User: The target is an NADP-dependent oxidoreductase domain-containing protein from Dikarya, possibly just one domain of it.

Target sequence: MLPPPPPSSSIQNSNSPSHDPKSMAQQRSINDTILIGNSVQAPQLGFGVYKSPPSTCEASCLAALESGYRRIDTAQFYGNEAEVGAAVRRSGLGREAVWLSTKILEPGATADESYRRCLDSIERLGGAYVDEFLIHSPNCGAVEVRRQTWRALERLYKEGKARCIGVSNFSIKHLEELRSEAVVWPPHVNQIELHPWLQQRETVSYCQKHNMVVEAYCPLARNTRAGDKAVMSVATKHAVAPSQVLVRWSLQRGWVPLPKSDRPERIRANADVFGFGLDEEDMALLNGLDEGPAGALVMALD

Starting minibinder: SSEEEIKEEIKEALRDAIEQLQDPQFNLRFQAPLLRLKYKGTDMEEAVKEIVKEMNKEIKKLKKQEEKLKKELKKLS

The predicted pose of the binder on its target:
Amino acid sequence: MLPPPPPSSSIQNSNSPSHDPKSMAQQRSINDTILIGNSVQAPQLGFGVYKSPPSTCEASCLAALESGYRRIDTAQFYGNEAEVGAAVRRSGLGREAVWLSTKILEPGATADESYRRCLDSIERLGGAYVDEFLIHSPNCGAVEVRRQTWRALERLYKEGKARCIGVSNFSIKHLEELRSEAVVWPPHVNQIELHPWLQQRETVSYCQKHNMVVEAYCPLARNTRAGDKAVMSVATKHAVAPSQVLVRWSLQRGWVPLPKSDRPERIRANADVFGFGLDEEDMALLNGLDEGPAGALVMALD
Amino acid sequence: SSEEEIKEEIKEALRDAIEQLQDPQFNLRFQAPLLRLKYKGTDMEEAVKEIVKEMNKEIKKLKKQEEKLKKELKKLS
């Protein structure tokens, strides 16, 4: 029997609509959760720290926690896991109040070595466990390398050192490959590049059909589309910034957006997305922007 | 707009330009180890080493441009 994840010490959110159907059921808040792995409630909005250098990352994470974020997404590759952990300790929120996610990019030669590299991440983050641990890319080696890395994550999960485990940048083909030998199936998460210009509809559909949570990285498209007329039209309609439209859209798609910034005003603004809602016309307009692979900003898949 | 407002607009434009230079550096740094891992032990291994060298040269070029803009931003602080 798999070990249970650590219990949350914070107030537990329900999987059903709000406790007051009329006044609460149609409102969203920064404290909204999504169910991962059939047992764990995670904040639906997260804070990403890719590209955040060690010299600024701790301050950015503290600003995010002060703005109400309770989920931080890092990775071994970012080189800032220790600073993320330090921010959580300095915040005074307690470890269980903040969802921490990290990733392994370069596995070891064996499952045991890969497992030890994951333990190093957990230590750098300053705790006895992480909430989420991902394989960062399917391009970490041949099929057996992907499989042994998954076995390392399965061990973390069974030992209670990761409350959920998943993958990043996996295609349907990579997920089906994993399925054939996995003990833990499905992966609880697939984190992929998602914004209006790259919606990865087939991969998202596959993940959601299998009860995998989809997490969106680069949800703001790195601001390369700030002048898009459809986004600007929706932003004007709601009297909000284009970035706030993009974060809200991702939330309403049922994904976990992970906006990143080292600028405190933008950190706050990207969290200030619960005072408006996108209606069916707004969503149809934004859903219509998909460019397929041509919209990709990151060369993560083959 | 006041002189202070213009100065803040220039600072924001510089911060945006710095980020635009950082994004391709991050992508190249992310892809380089993955290429080495994917093609290690194959007949493409030596060709991949040369591609990674060119990627590292581009990273250095972008970093120099980024540092120049950071100096300009610091002058306005």

All structures and binding effects here are predicted from modelled interfaces, not measured.

Does changing the binder's Q to N at position 22 reduce its predicted affinity?

Model: Yes, it reduces it sharply. Q22, in the binder's first helix, only grazes the target's K51, yet with N22 the binder cannot be placed reliably. So slight a contact doesn't explain the loss. Asparagine suits helices less well than glutamine, which may contribute. The starting design remains the best so far.

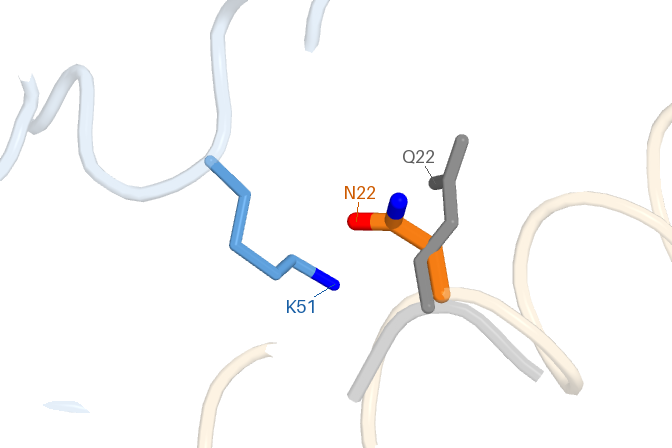
Q to N at position 22 near the target's K51, with the old side chain in gray, the new one in orange and target residues in blue. Throughout, dashed lines are the polar contacts of just the one model drawn; the discussion ignores those that don't recur across predictions.

User: How would L to H at position 37 change the interaction?

Model: It is predicted to weaken it greatly. L37, farther along the same helix, rests against the target's loop residues E106 and C140. With H37, no convincing bound arrangement emerges. A flat, polar ring probably cannot replace leucine's nonpolar contact, so L37 stays.

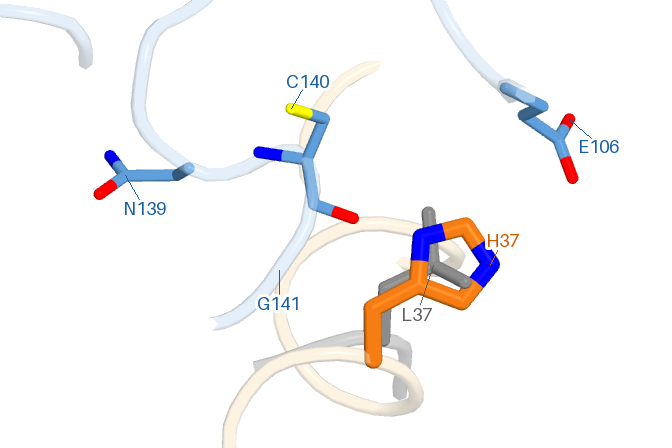
L to H at position 37, with the target's E106, N139, C140 and G141.

User: Is R to Y at position 29 tolerated without loss of predicted affinity?

Model: No, much of the predicted affinity is lost. R29, also in the first helix, just brushes the target's F77. Tyrosine could in principle pair with that ring, but the variant has no dependable position on the target. The contacts leave this unexplained, and R29 is kept.

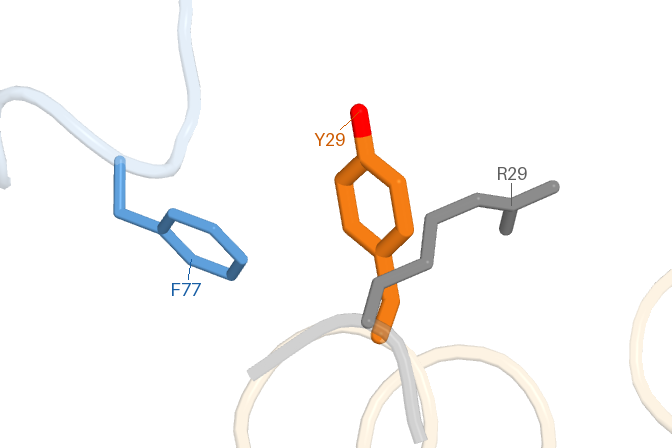
R to Y at position 29, beside the target's F77.

User: Does F to I at position 26 improve recognition of the target?

Model: No, predicted recognition becomes far worse. F26 nestles among the target's Y50, K51, F77 and Y78, while the I26 variant cannot be docked with confidence. This largely aromatic patch seems to need a broad ring, which a smaller, branched side chain cannot supply. The starting design still leads.

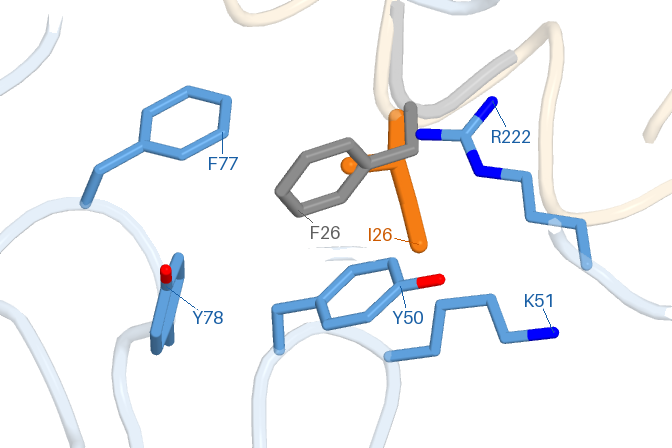
F to I at position 26, with the target's Y50, K51, F77, Y78 and R222.

User: Estimate whether N to D at position 27 improves, impairs or maintains binding.

Model: It likely improves binding. N27 hydrogen-bonds to the target's R222 and to the backbone of L297. D27 gives up the backbone bond and forms a salt bridge with R222. Aspartate is nearly the same shape as asparagine, so the gain plausibly comes from placing a negative charge beside the arginine. This variant becomes the best design so far, and D27 carries forward.

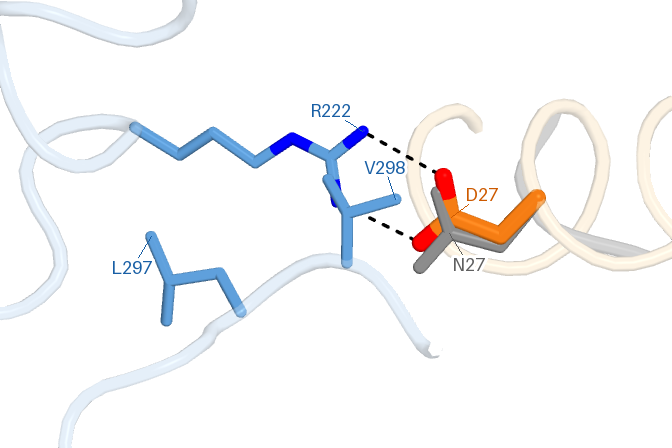
N to D at position 27, with the target's R222, L297 and V298.

User: On that design, does Q to H at position 20 lower the predicted affinity?

Model: No, it leaves it about as it is. Although position 20 lies on the binding helix, neither side chain makes lasting contact with the target, which probably explains the indifference. Q20 stays.

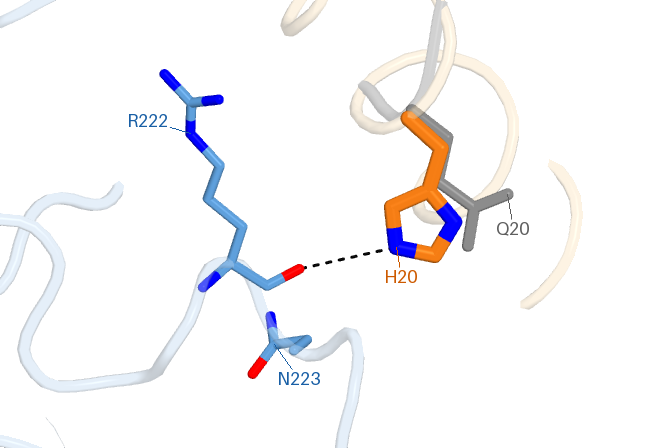
Q to H at position 20, with the target's R222 and N223.

User: What would D to Q at position 23 do to the interaction?

Model: It would weaken it considerably, according to the prediction. D23 lies against the target's K51 and R222 and forms salt bridges with them. Q23 still touches both, but its neutral amide offers only a hydrogen bond to K51. Elsewhere, the binder's E19 gains a salt bridge with the target's R266, and the binder's R29 settles against the target's F77. These apparently cannot make up for the missing charge, so D23 is retained.

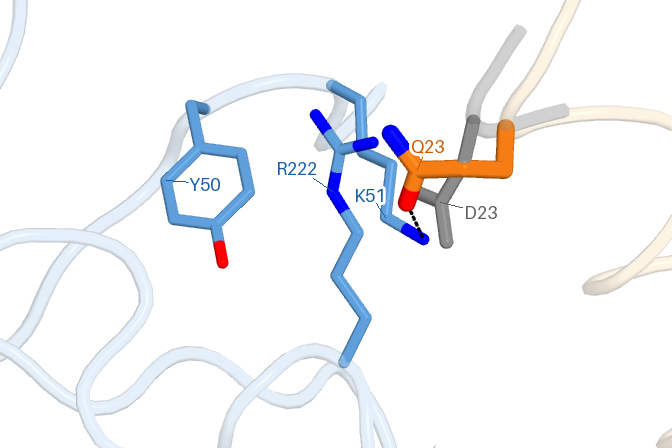
D to Q at position 23, with the target's Y50, K51 and R222.

User: Can the binder take R to V at position 29 without losing affinity in the model?

Model: No, the predicted loss is large. V29 actually sits more closely against the target's F77 than R29 does, so the contacts don't account for it. Both tyrosine and valine remove a positive charge and favor helices less than arginine, and either effect might matter. R29 stays.

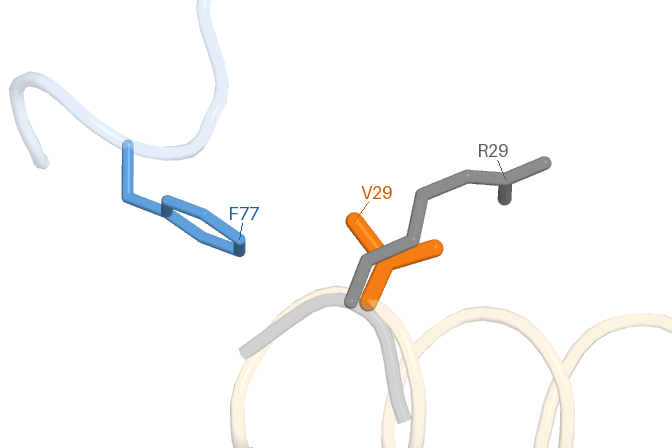
R to V at position 29, beside the target's F77.

User: Does E to D at position 19 give better recognition?

Model: No, predicted recognition is essentially unaffected. E19 forms a salt bridge with the target's R263. The shorter D19 keeps it and adds a backbone hydrogen bond with the target's K51. Either acid appears to reach the arginine, and the best design so far keeps E19.

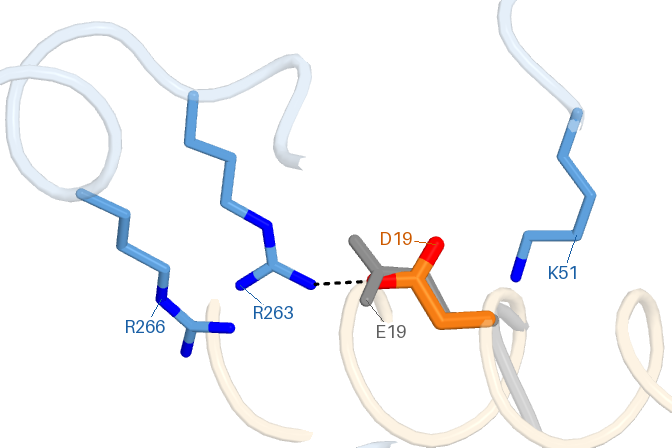
E to D at position 19, with the target's K51, R263 and R266.

User: Is F to V at position 30 likely to improve, impair or maintain binding?

Model: It likely impairs it severely. F30, one helical turn from the binder's F26, presses against the target's F77, L105 and H136. With V30, the modelled placement becomes unreliable. Valine is presumably too small to span those residues, so F30 remains.

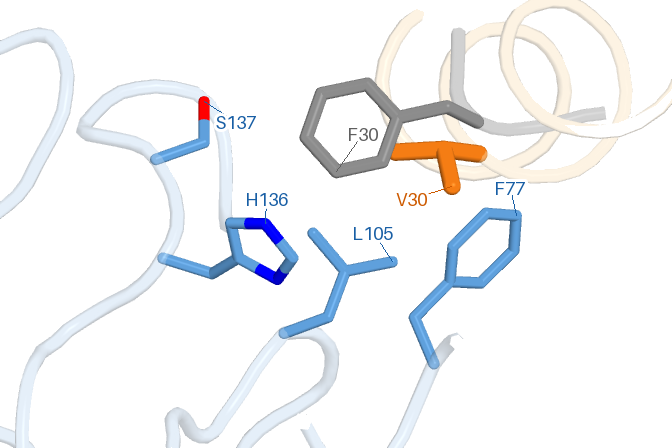
F to V at position 30, overlaid on the earlier design's pose, with the target's F77, L105, H136 and S137.

User: Do P to A at position 33 and S to D at position 77, made together, reduce predicted affinity?

Model: No, they raise it. P33, within the first helix, lightly touches the target's E106, whereas A33 skims the target's F77 and L105. The binder's position 77 is in its terminal loop and stays clear of the target with either side chain.

Nearby contacts also shift. The binder's R29 now leans on the target's F77 and hydrogen-bonds to its backbone, and the binder's L37 reaches L105. Meanwhile, the binder's L34 loses contact with the target's L105 and S137, and its L35 leaves L301. Replacing proline may relieve a distortion in the helix, but neither substitution appears alone, so neither can take the credit. Both carry forward in the new best design so far.

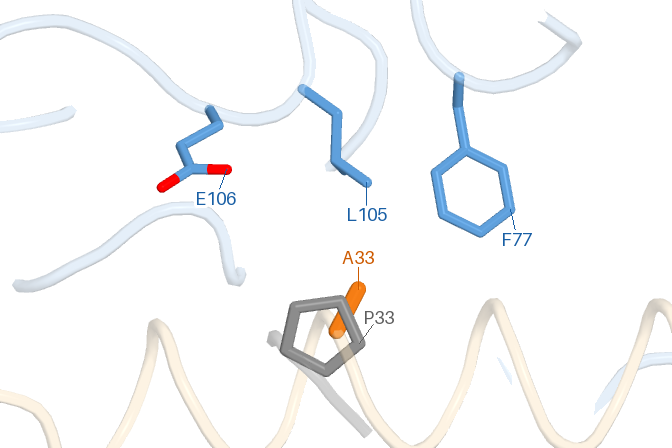
P to A at position 33, with the target's F77, L105 and E106.

User: From there, how would R to M at position 15 affect the interaction?

Model: It likely wouldn't change it. Both R15 and M15 lie along the target's R263 and share a backbone hydrogen bond with it, which suggests the binder's positive charge is dispensable here. The binder's L34 and L35 also pick up contact with the target's L301, without a clear benefit. R15 stays.

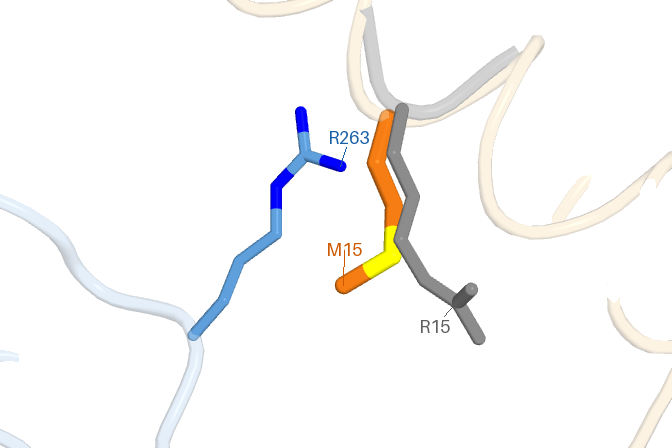
R to M at position 15, beside the target's R263.

User: Is Q to H at position 20 tolerated now that A33 and D77 are present?

Model: Yes, with predicted affinity about unchanged. Q20 has no persistent partner, and H20 only grazes the target's R222, probably too lightly to matter. Q20 is kept.

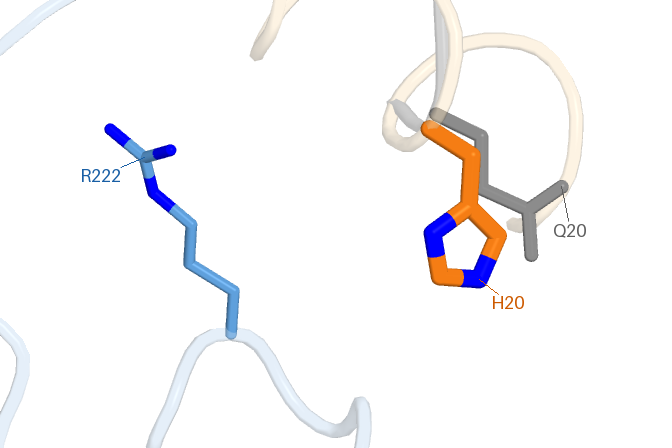
Q to H at position 20, near the target's R222.

User: Does E to D at position 19 improve recognition in this background?

Model: No, predicted recognition is much the same. Here E19 forms salt bridges with the target's R263 and R266, while D19 reaches only R263. The link to R266 from this position therefore seems to add little. E19 remains.

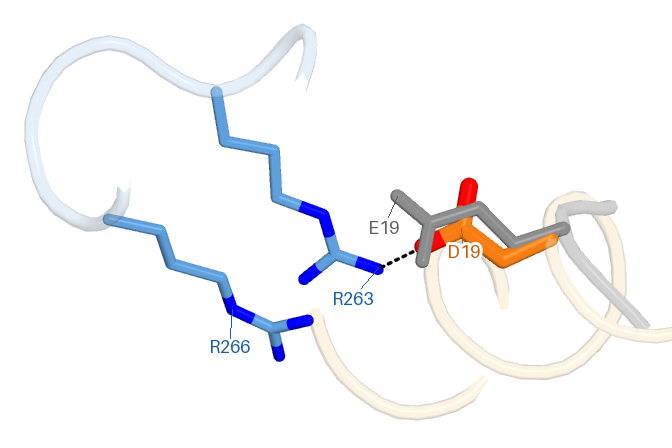
E to D at position 19, with the target's R263 and R266.

User: Estimate the effect on binding of L to E at position 34.

Model: It likely improves it. In the best design so far, L34 rests only on the target's N139. E34 hydrogen-bonds to the target's S137 and N139 and lies against them and L301. These polar loop residues offer hydrogen-bond donors that a carboxylate can use and leucine cannot, which may explain the gain.

The binder's F30 also gains contact with the target's S137, and its L35 with L301, while its R29 loses the hydrogen bond to the target's F77 backbone. This variant is now the best design so far, and E34 carries forward.

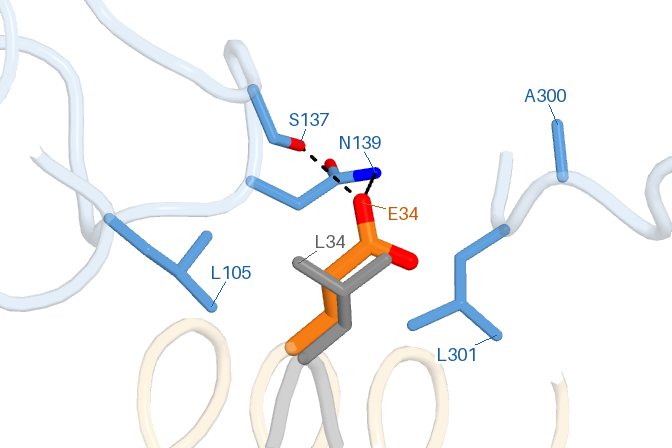
L to E at position 34, with the target's L105, S137, N139, A300 and L301.

User: With E34 in place, does R to M at position 15 cost any predicted affinity?

Model: No, it leaves it roughly level. M15 still lies against the target's R263 but lacks the backbone hydrogen bond seen with R15. The binder's E12 is also no longer close to the target's like-charged E265. These changes may offset each other, or both may be minor. R15 is retained.

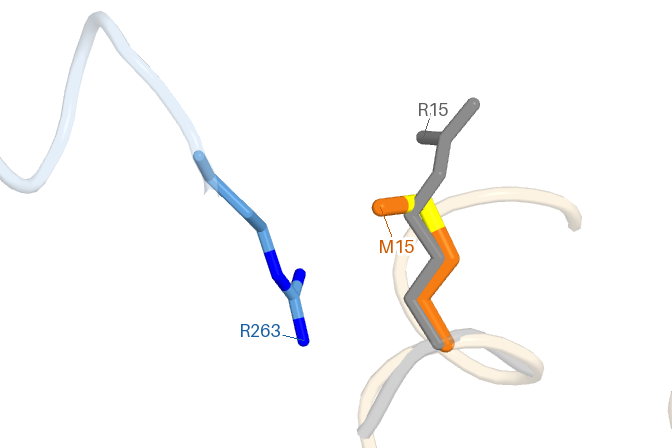
R to M at position 15, beside the target's R263.

User: How would E to D at position 19 change this design's interaction?

Model: It likely wouldn't change it. D19 preserves E19's salt bridge with the target's R263 and adds a backbone hydrogen bond with K51, while the binder's D23 gains a hydrogen bond to the target's Y50. The additions bring no clear predicted advantage, so E19 stays.

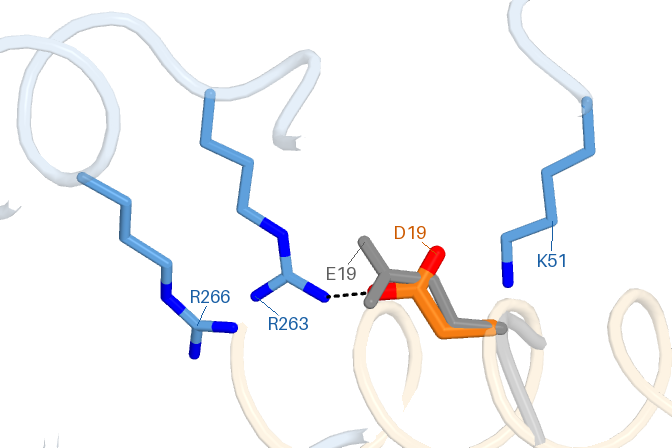
E to D at position 19, with the target's K51, R263 and R266.

User: Which design is best overall?

Model: The one combining N to D at position 27, P to A at position 33, L to E at position 34 and S to D at position 77. It is predicted to bind far better than the starting design, with a confidently modelled interface.

Its sequence: SSEEEIKEEIKEALRDAIEQLQDPQFDLRFQAAELRLKYKGTDMEEAVKEIVKEMNKEIKKLKKQEEKLKKELKKLD

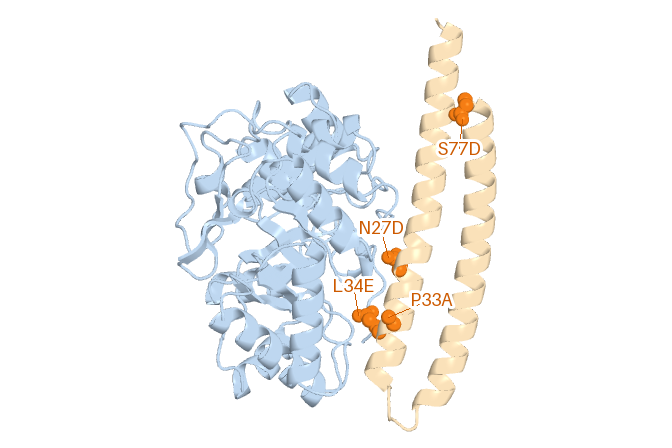
The whole final complex, with the target in pale blue, the binder in pale orange and side chains that differ from the start as orange spheres.

User: What does this target want from a binder?

Model: The predictions favor one helix presenting acidic side chains, then aromatic ones, then a mix of polar and nonpolar ones.

Among the acids, the binder's D23 pairs with the target's K51 and R222, and its D27 with R222. Neutral amides fare worse at both positions. The binder's E12 and D16 pair with the target's R263 and R266, though no variant tests them, and either E or D at position 19 serves R263.

In the middle, the predictions favor large rings: the binder's F26 against the target's Y50, K51, F77 and Y78, and its F30 against F77, L105, H136 and S137. Beyond them, they favor glutamate at binder position 34 to hydrogen-bond with the target's S137 and N139, and leucine at position 37 against L105, E106 and C140. The binder's L35 adds contact with the target's L301. Its A33 and D77 are supported only as a pair, while position 15 accepts methionine and position 20 accepts histidine.

The predictions argue against smaller, branched side chains at binder positions 26 and 30, removing the charge at 23, and histidine at 37. They also disfavor asparagine at 22 and tyrosine or valine at 29, so even a residue that hardly touches the target may not be free to change.